Engineering a nanobody against a HicB family protein

The target is a bacterial HicB family protein: MLVKAEAYYDGKFWCARGIGADFFTQGRTLDELLRNAKEAAGLHFAGSRPRGKALTLLLLSETEVPRGKTAAG

The binder starts as this nanobody, numbered sequentially along the chain: EVQLLESGGGEVQPGGSLRLSCAASGFTISDYRMSWYRQAPGKQREWVSTIVYDGRIHYAESVKGRFTISRDNAKNTLYLQMSSLRAEDTAVYYCAALGYEDDSSPPHTYWGQGTLVTVKP

Co-folded model of the target and the binder:
């Protein structure tokens, strides 16, 4: 079963909000966020998860790529 | 010491309104992720609403448009304005703050004692 979440940094913590599922969590680092999001998703679906179905988490994050220096010569 | 104290629960008719308060001490609420959760008898705890560090606000789909989370930083207090209440909103409502006890620990959720909201059928 695929579970989606939006991830973003709020200035202090990484945050994850479920897409199509009502859960929210956070972490100090992206690795911590991923662990917490797996736990939150698992808890959210504990009563509705079909037996033997794995949960797969898709964590989506939109982040700006900084401009690099341009070599001019 | 972190403490969260909820108030404002009570009995209300369907379609009615209540305002929940969560007075915080031991930390500054604007520096933390602040949330409301609820738990109906015999059901798992469910997330209701969150305001994050930079002020972004999120709601569970079941309450969007009916509930409003806010905070008053001068009073160090979190609020949940509930309107258009339905029987399925009956639950104990908990205030929660995400924090850390030290740099080496995972984050901890600090919970209040809860305040009961009963929407009469």
């Amino acid at each position: 079963m695929l579970v989606k979440a939006e991830a973003y940094y709020d200035g202090k913590f990484w945050c994850a909000r479920g897409i199509g599922a009502d859960f929210f969590t956070q972490g100090r680092t992206l690795d911590e966020l991923l662990r917490n999001a797996k736990e939150a998703a698992g808890l959210h679906f504990a009563g509705s998860r079909p037996r033997g179905k794995a949960l797969t988490l898709l964590l989506l994050s939109e982040t700006e790529v900084p401009r690099g220096k341009t070599a001019a010569g | 010491e972190v403490q969260l104290l909820e108030s404002g629960g009570g009995e209300v008719q369907p379609g009615g309104s209540l305002r929940l308060s969560c007075a915080a001490s031991g930390f500054t609420i604007s520096d933390y992720r602040m949330s409301w959760y609820r738990q109906a008898p015999g059901k798992q705890r469910e997330w209701v609403s969150t305001i994050v560090y930079d002020g972004r606000i999120h709601y569970a789909e079941s309450v969007k448009g009916r509930f409003t989370i806010s905070r008053d930083n001068a009073k160090n207090t979190l609020y949940l304005q509930m309107s258009s209440l339905r029987a399925e909103d009956t639950a104990v409502y908990y205030c929660a703050a995400l924090g850390y006890e030290d740099d080496s620990s995972p984050p901890h959720t600090y919970w209040g004692q809860g305040t009961l909201v009963t929407v009469k059928p």

All structures and binding outcomes here are computed predictions, with no measurements behind them.

The first design combines V52F in the binder's CDR2 loop with Y100R in CDR3. Binding is predicted to worsen relative to the starting nanobody, which serves as the reference until a design improves on it. Neither molecule can be placed reliably on the target, so contacts cannot explain the loss.

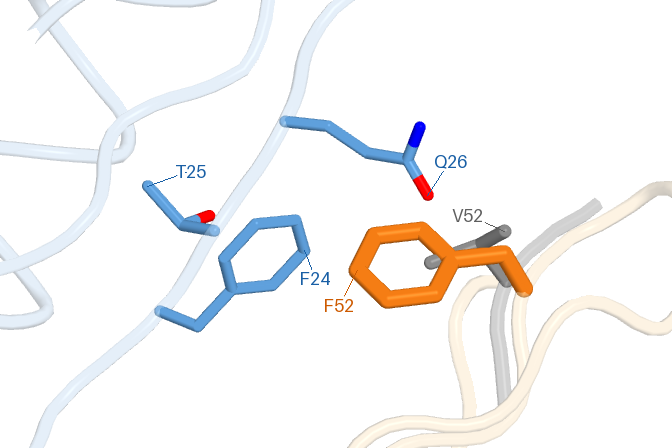
V52F near target F24, T25 and Q26, with the old binder laid onto the new pose (old side chain gray, new one orange, target residues blue). In every panel, a dashed line is a polar contact in that particular model; a bond that most other predictions lack is treated as absent in the text.

The next design carries D103E in CDR3. The predicted outcome is no real change in binding. The side chain lengthens and keeps its charge, the binding mode remains uncertain, and the mutation is not retained.

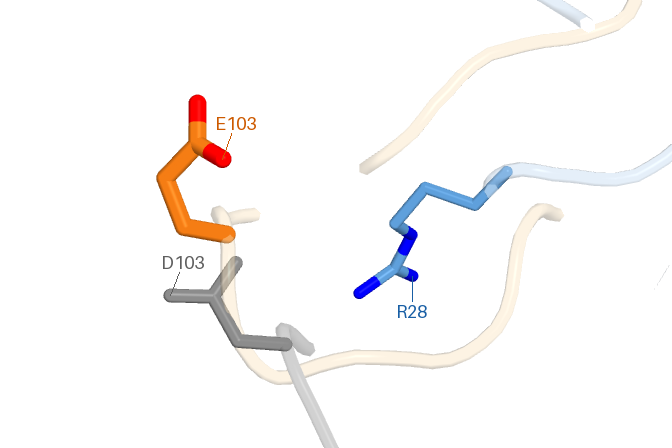
D103E beside target R28.

As far as predicted binding goes, pairing Y53A in CDR2 with L98Y in CDR3 is neutral. This design does adopt a credible pose: A53 makes a backbone hydrogen bond to target D10 and touches target K12, while Y98 lies against target F13 and Q26 and hydrogen bonds to target E32. The separate effects of the mutations are unknown, and the reference stands.

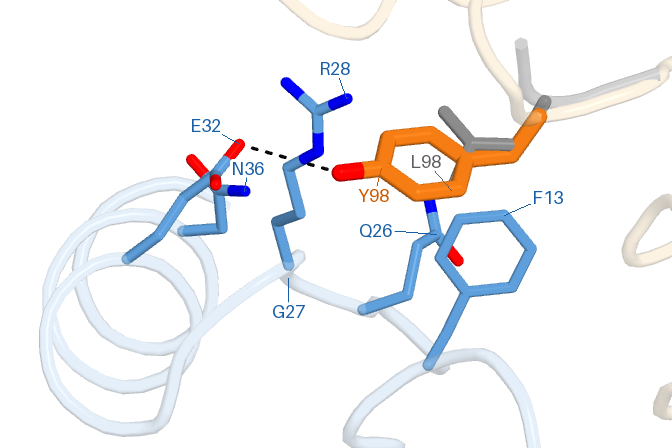
L98Y among target F13, Q26, R28 and E32.

The predicted affinity conferred by V52I with Y100K trails that of the reference. As in the first design, a positive side chain replaces the CDR3 tyrosine, but with two mutations and no dependable pose the cause stays open.

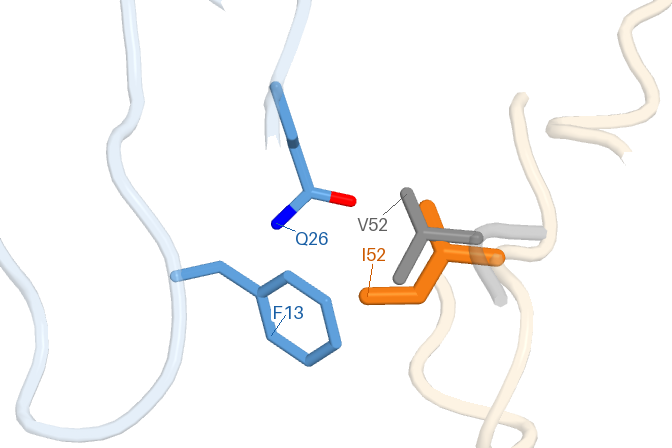
V52I near target F13 and Q26, with the old binder laid onto the new pose.

Binding with H58F in CDR2 and Y100L in CDR3 is expected to worsen. Again there are no trustworthy contacts to read. All three losing designs so far remove Y100, which suggests that it matters, although none changes it alone.

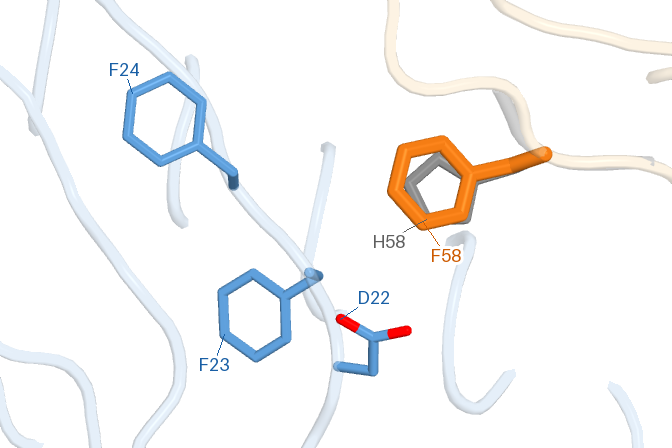
H58F near target D22, F23 and F24, with the old binder laid onto the new pose.

The computed outcome of H58E is a gain in binding. With histidine here the pose is uncertain; with glutamate it is well defined. E58 forms a salt bridge with target R17, hydrogen bonds to target Y8 and rests against target F24, all on strands. These interactions appear to outweigh the nearby negative charge of target E6. This design becomes the reference.

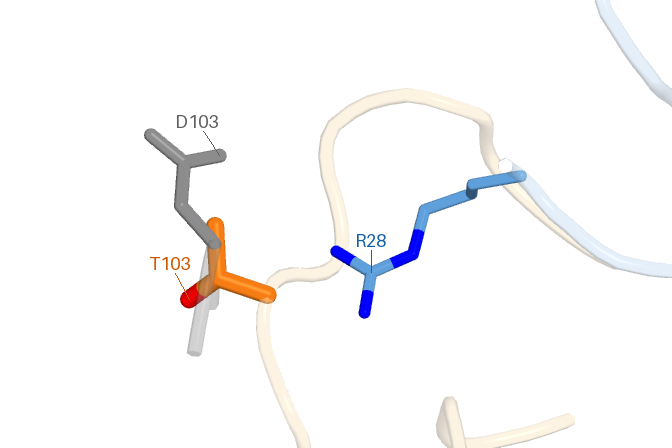
D103T, a separate mutation of the starting nanobody, beside target R28.

That D103T design comes before H58E in the series and is compared with the starting nanobody. For predicted binding, this CDR3 mutation is neutral. Threonine removes a negative charge without yielding a reliable pose, and it is not carried forward.

Also made before H58E is D31E in CDR1, whose predicted affinity roughly equals that of the starting nanobody. The longer acidic side chain leaves the binding mode unresolved, so D31 stays.

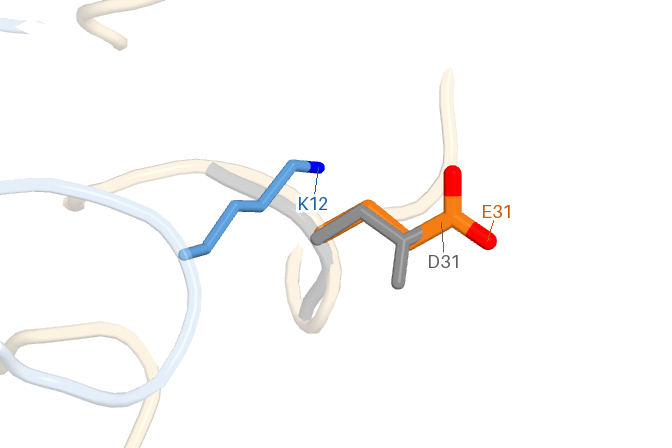
D31E beside target K12.

H58E is thus the only mutation in the reference at this point.

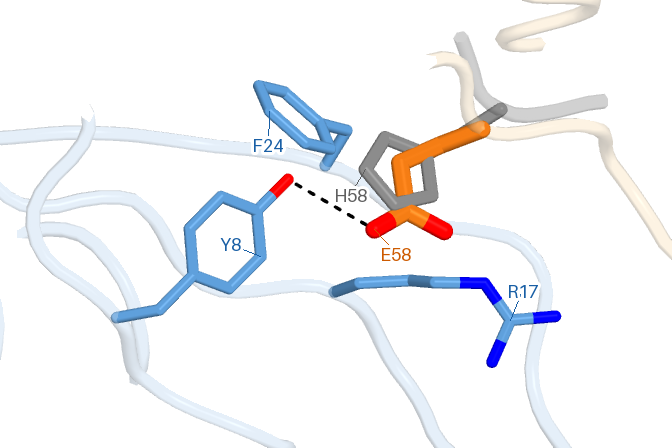
H58E with target Y8, R17 and F24.

Binding with T50L in CDR2 and D103W in CDR3 is predicted to worsen sharply. In the reference, T50 sits against target F24, and D103 only grazes target R28. Both replacements are larger and more hydrophobic, and the pose becomes uncertain. Crowding near target F24 is plausible, but either mutation could be responsible.

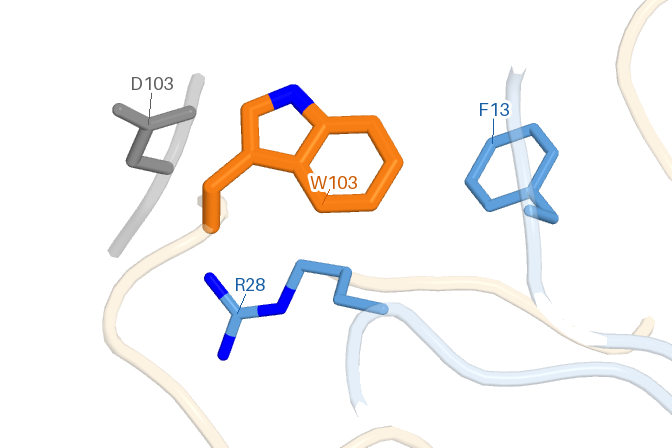
D103W near target F13 and R28.

The modelled outcome of Y53K with L98T is a large loss of binding. In the reference, Y53 lies against target loop residues D10 and K12 and makes a backbone hydrogen bond to that aspartate, while L98 touches target Q26. The design gives up an aromatic ring and a hydrophobic side chain together, and it has no reliable pose.

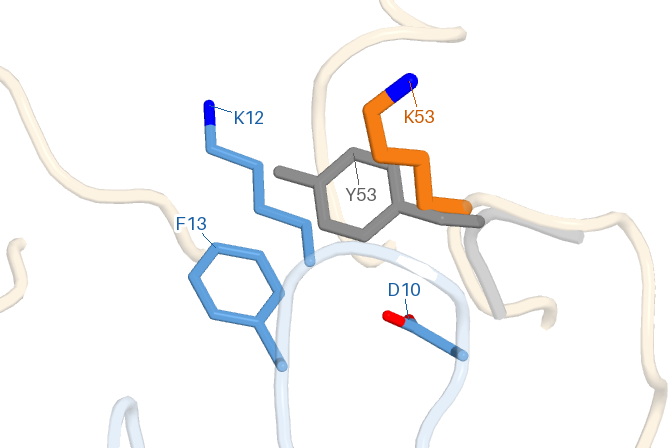
Y53K near target D10, K12 and F13.

As far as predicted binding goes, Y100L alone is detrimental. The reference tyrosine rests against target F13 and R28, whereas the leucine design cannot be placed with confidence. A flat ring probably suits these phenyl and guanidinium groups better than a branched chain does, in keeping with the earlier losses involving Y100.

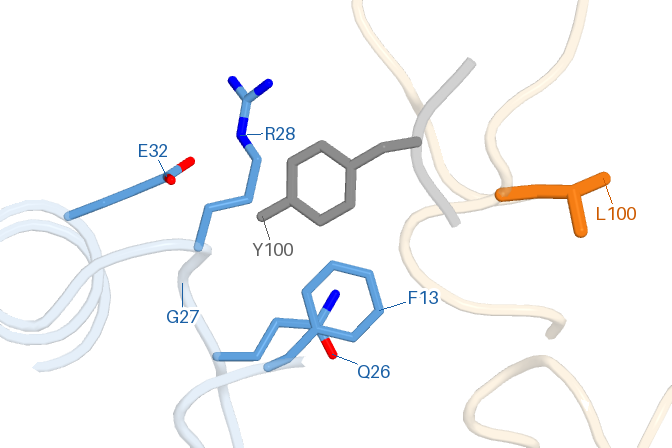
Y100L near target F13, Q26 and R28, with the variant laid onto the reference pose.

The predicted affinity conferred by Y53K alone falls far below that of the reference. The tyrosine's contacts with target D10 and K12 give way to an uncertain pose, so a large loss does not require L98T. Losing the ring may be costly, and lysine may also be repelled by target K12.

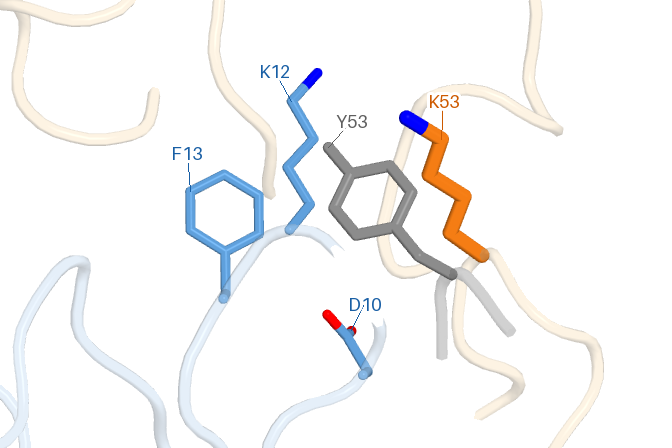
Y53K near target D10, K12 and F13, with the variant laid onto the reference pose.

Binding with Y53H and R56F, both in CDR2, is expected to worsen greatly. In the reference, Y53 meets the target's D10 loop and R56 leans on target Y8. Both new side chains are aromatic, yet no dependable pose survives. The loss cannot be assigned to either mutation, and both are dropped.

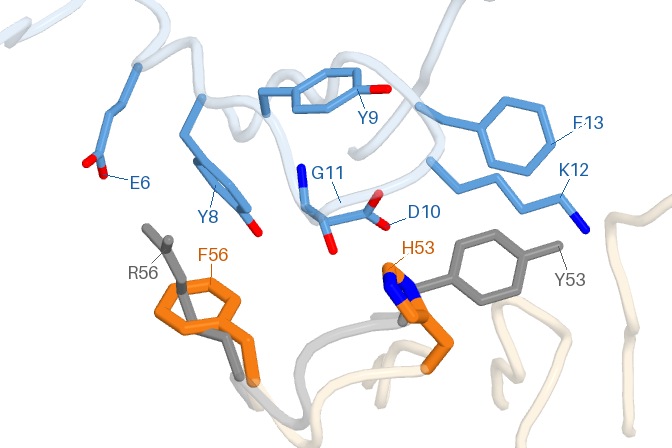
Y53H and R56F near target E6, Y8, D10 and K12, with the variant laid onto the reference pose.

The predicted outcome of Y100F is no real change in binding. Phenylalanine keeps the tyrosine's contacts with target F13 and R28 and also reaches target K12. Set beside Y100L, this suggests that the ring matters more than the hydroxyl. The reference keeps Y100.

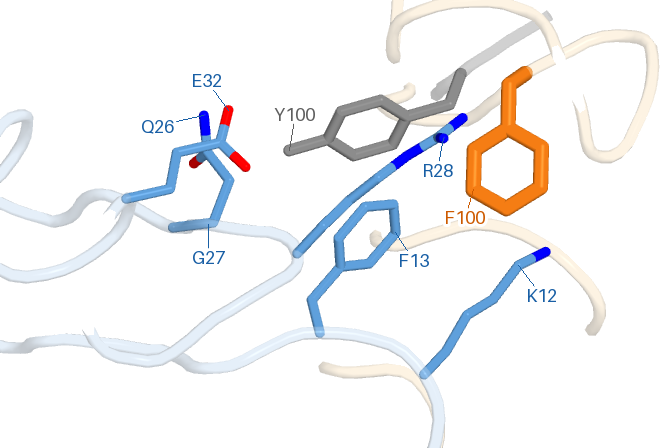
Y100F among target K12, F13 and R28.

For modelled binding, R33I in CDR1 together with V52T in CDR2 is beneficial. R33 touches target F24 and Q26 and hydrogen bonds to the latter; I33 gives up that bond and nestles against target F13 and Q26. T52 keeps valine's contacts with target Y8, D10, C15 and F24 while adding a hydroxyl. The gain comes even though binder D54 now approaches the like charge of target D10. Hydrophobic contact with target F13 may help, but neither mutation is tested alone. Both enter the reference.

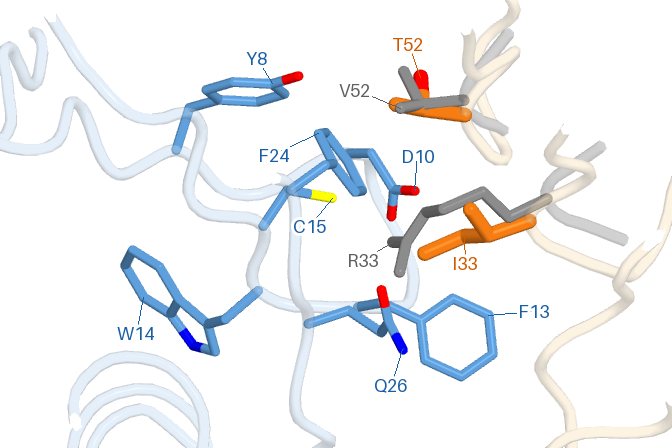
R33I and V52T among target Y8, D10, F13, C15, F24 and Q26.

The predicted affinity conferred by L98Y far exceeds that of the reference. Leucine already touches target F13 and Q26. Tyrosine keeps both, extends to target G27 and hydrogen bonds to the backbone of target R28. Its greater reach and polar tip apparently more than repay what is lost elsewhere: the contact of binder T52 with target F24, and backbone hydrogen bonds from binder D103 and S105 to target R28. L98Y is retained. Its neutral result beside Y53A in the starting nanobody suggests that a partner mutation or a different background can mask a useful change.

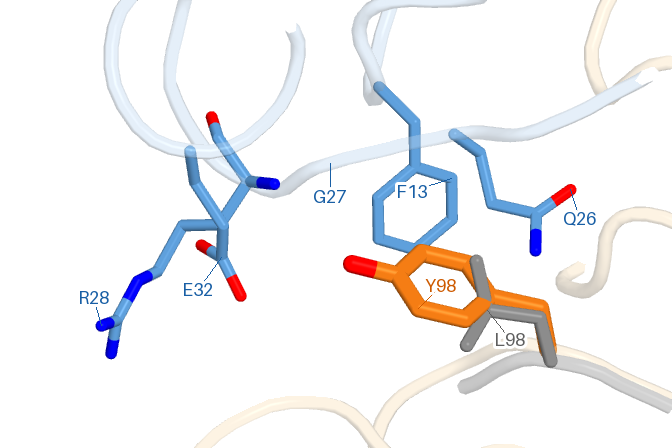
L98Y with target F13, Q26, G27 and R28.

Binding with I33M in CDR1 is predicted to worsen. Methionine preserves isoleucine's contacts with target F13 and Q26 and adds target C15 and F24, so contacts alone do not explain the loss. Its flexible chain may cost more to hold in place. I33 stays.

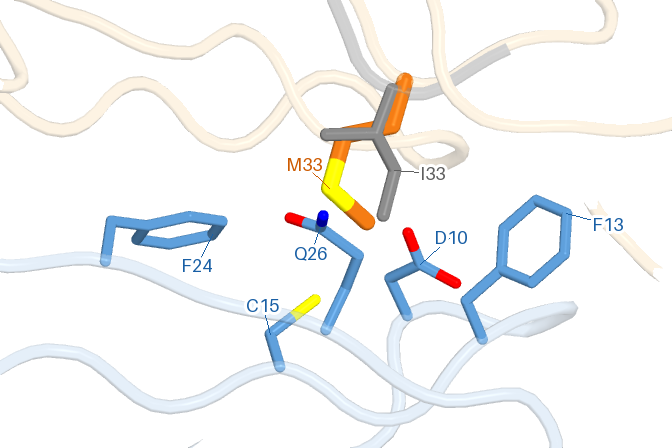
I33M among target F13, C15, F24 and Q26.

The best design overall carries R33I, V52T, H58E and L98Y. Its interface is confidently modelled, and it is predicted to bind far better than the starting nanobody.

Its sequence is: EVQLLESGGGEVQPGGSLRLSCAASGFTISDYIMSWYRQAPGKQREWVSTITYDGRIEYAESVKGRFTISRDNAKNTLYLQMSSLRAEDTAVYYCAAYGYEDDSSPPHTYWGQGTLVTVKP

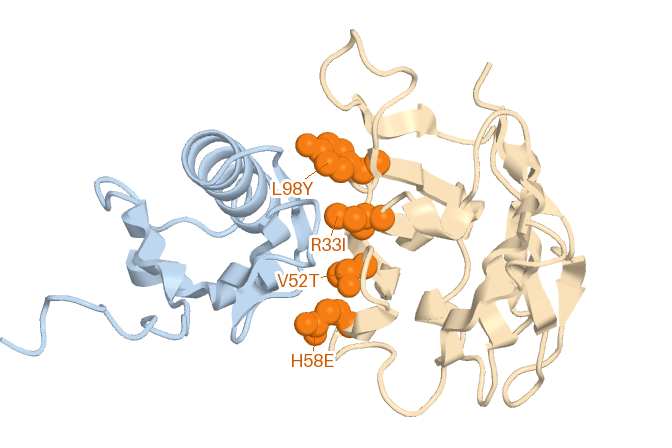
The final complex, with the target pale blue, the binder pale orange and the side chains changed by R33I, V52T, H58E and L98Y as orange spheres.

Against this target, the predictions favor a glutamate at binder position 58 to pair with target R17 and Y8, and a tyrosine at 98 to cover target F13 and Q26 and reach the backbone of target R28. They also favor an aromatic ring at 100 beside target F13, a tyrosine at 53 against the target loop from D10 to K12, and, as a pair, isoleucine at 33 and threonine at 52. The unchanged framework completes the modelled interface: binder W47 lies across target R17 and D22 to F24, binder Y37 hydrogen bonds to the backbone of target F24, and binder E61 forms another salt bridge with target R17.

The predictions disfavor lysine at binder position 53, non-aromatic residues at 100 and methionine at 33, as well as the combinations T50L with D103W and Y53H with R56F. Modest changes at 31 and 103 offer no predicted gain in the starting nanobody.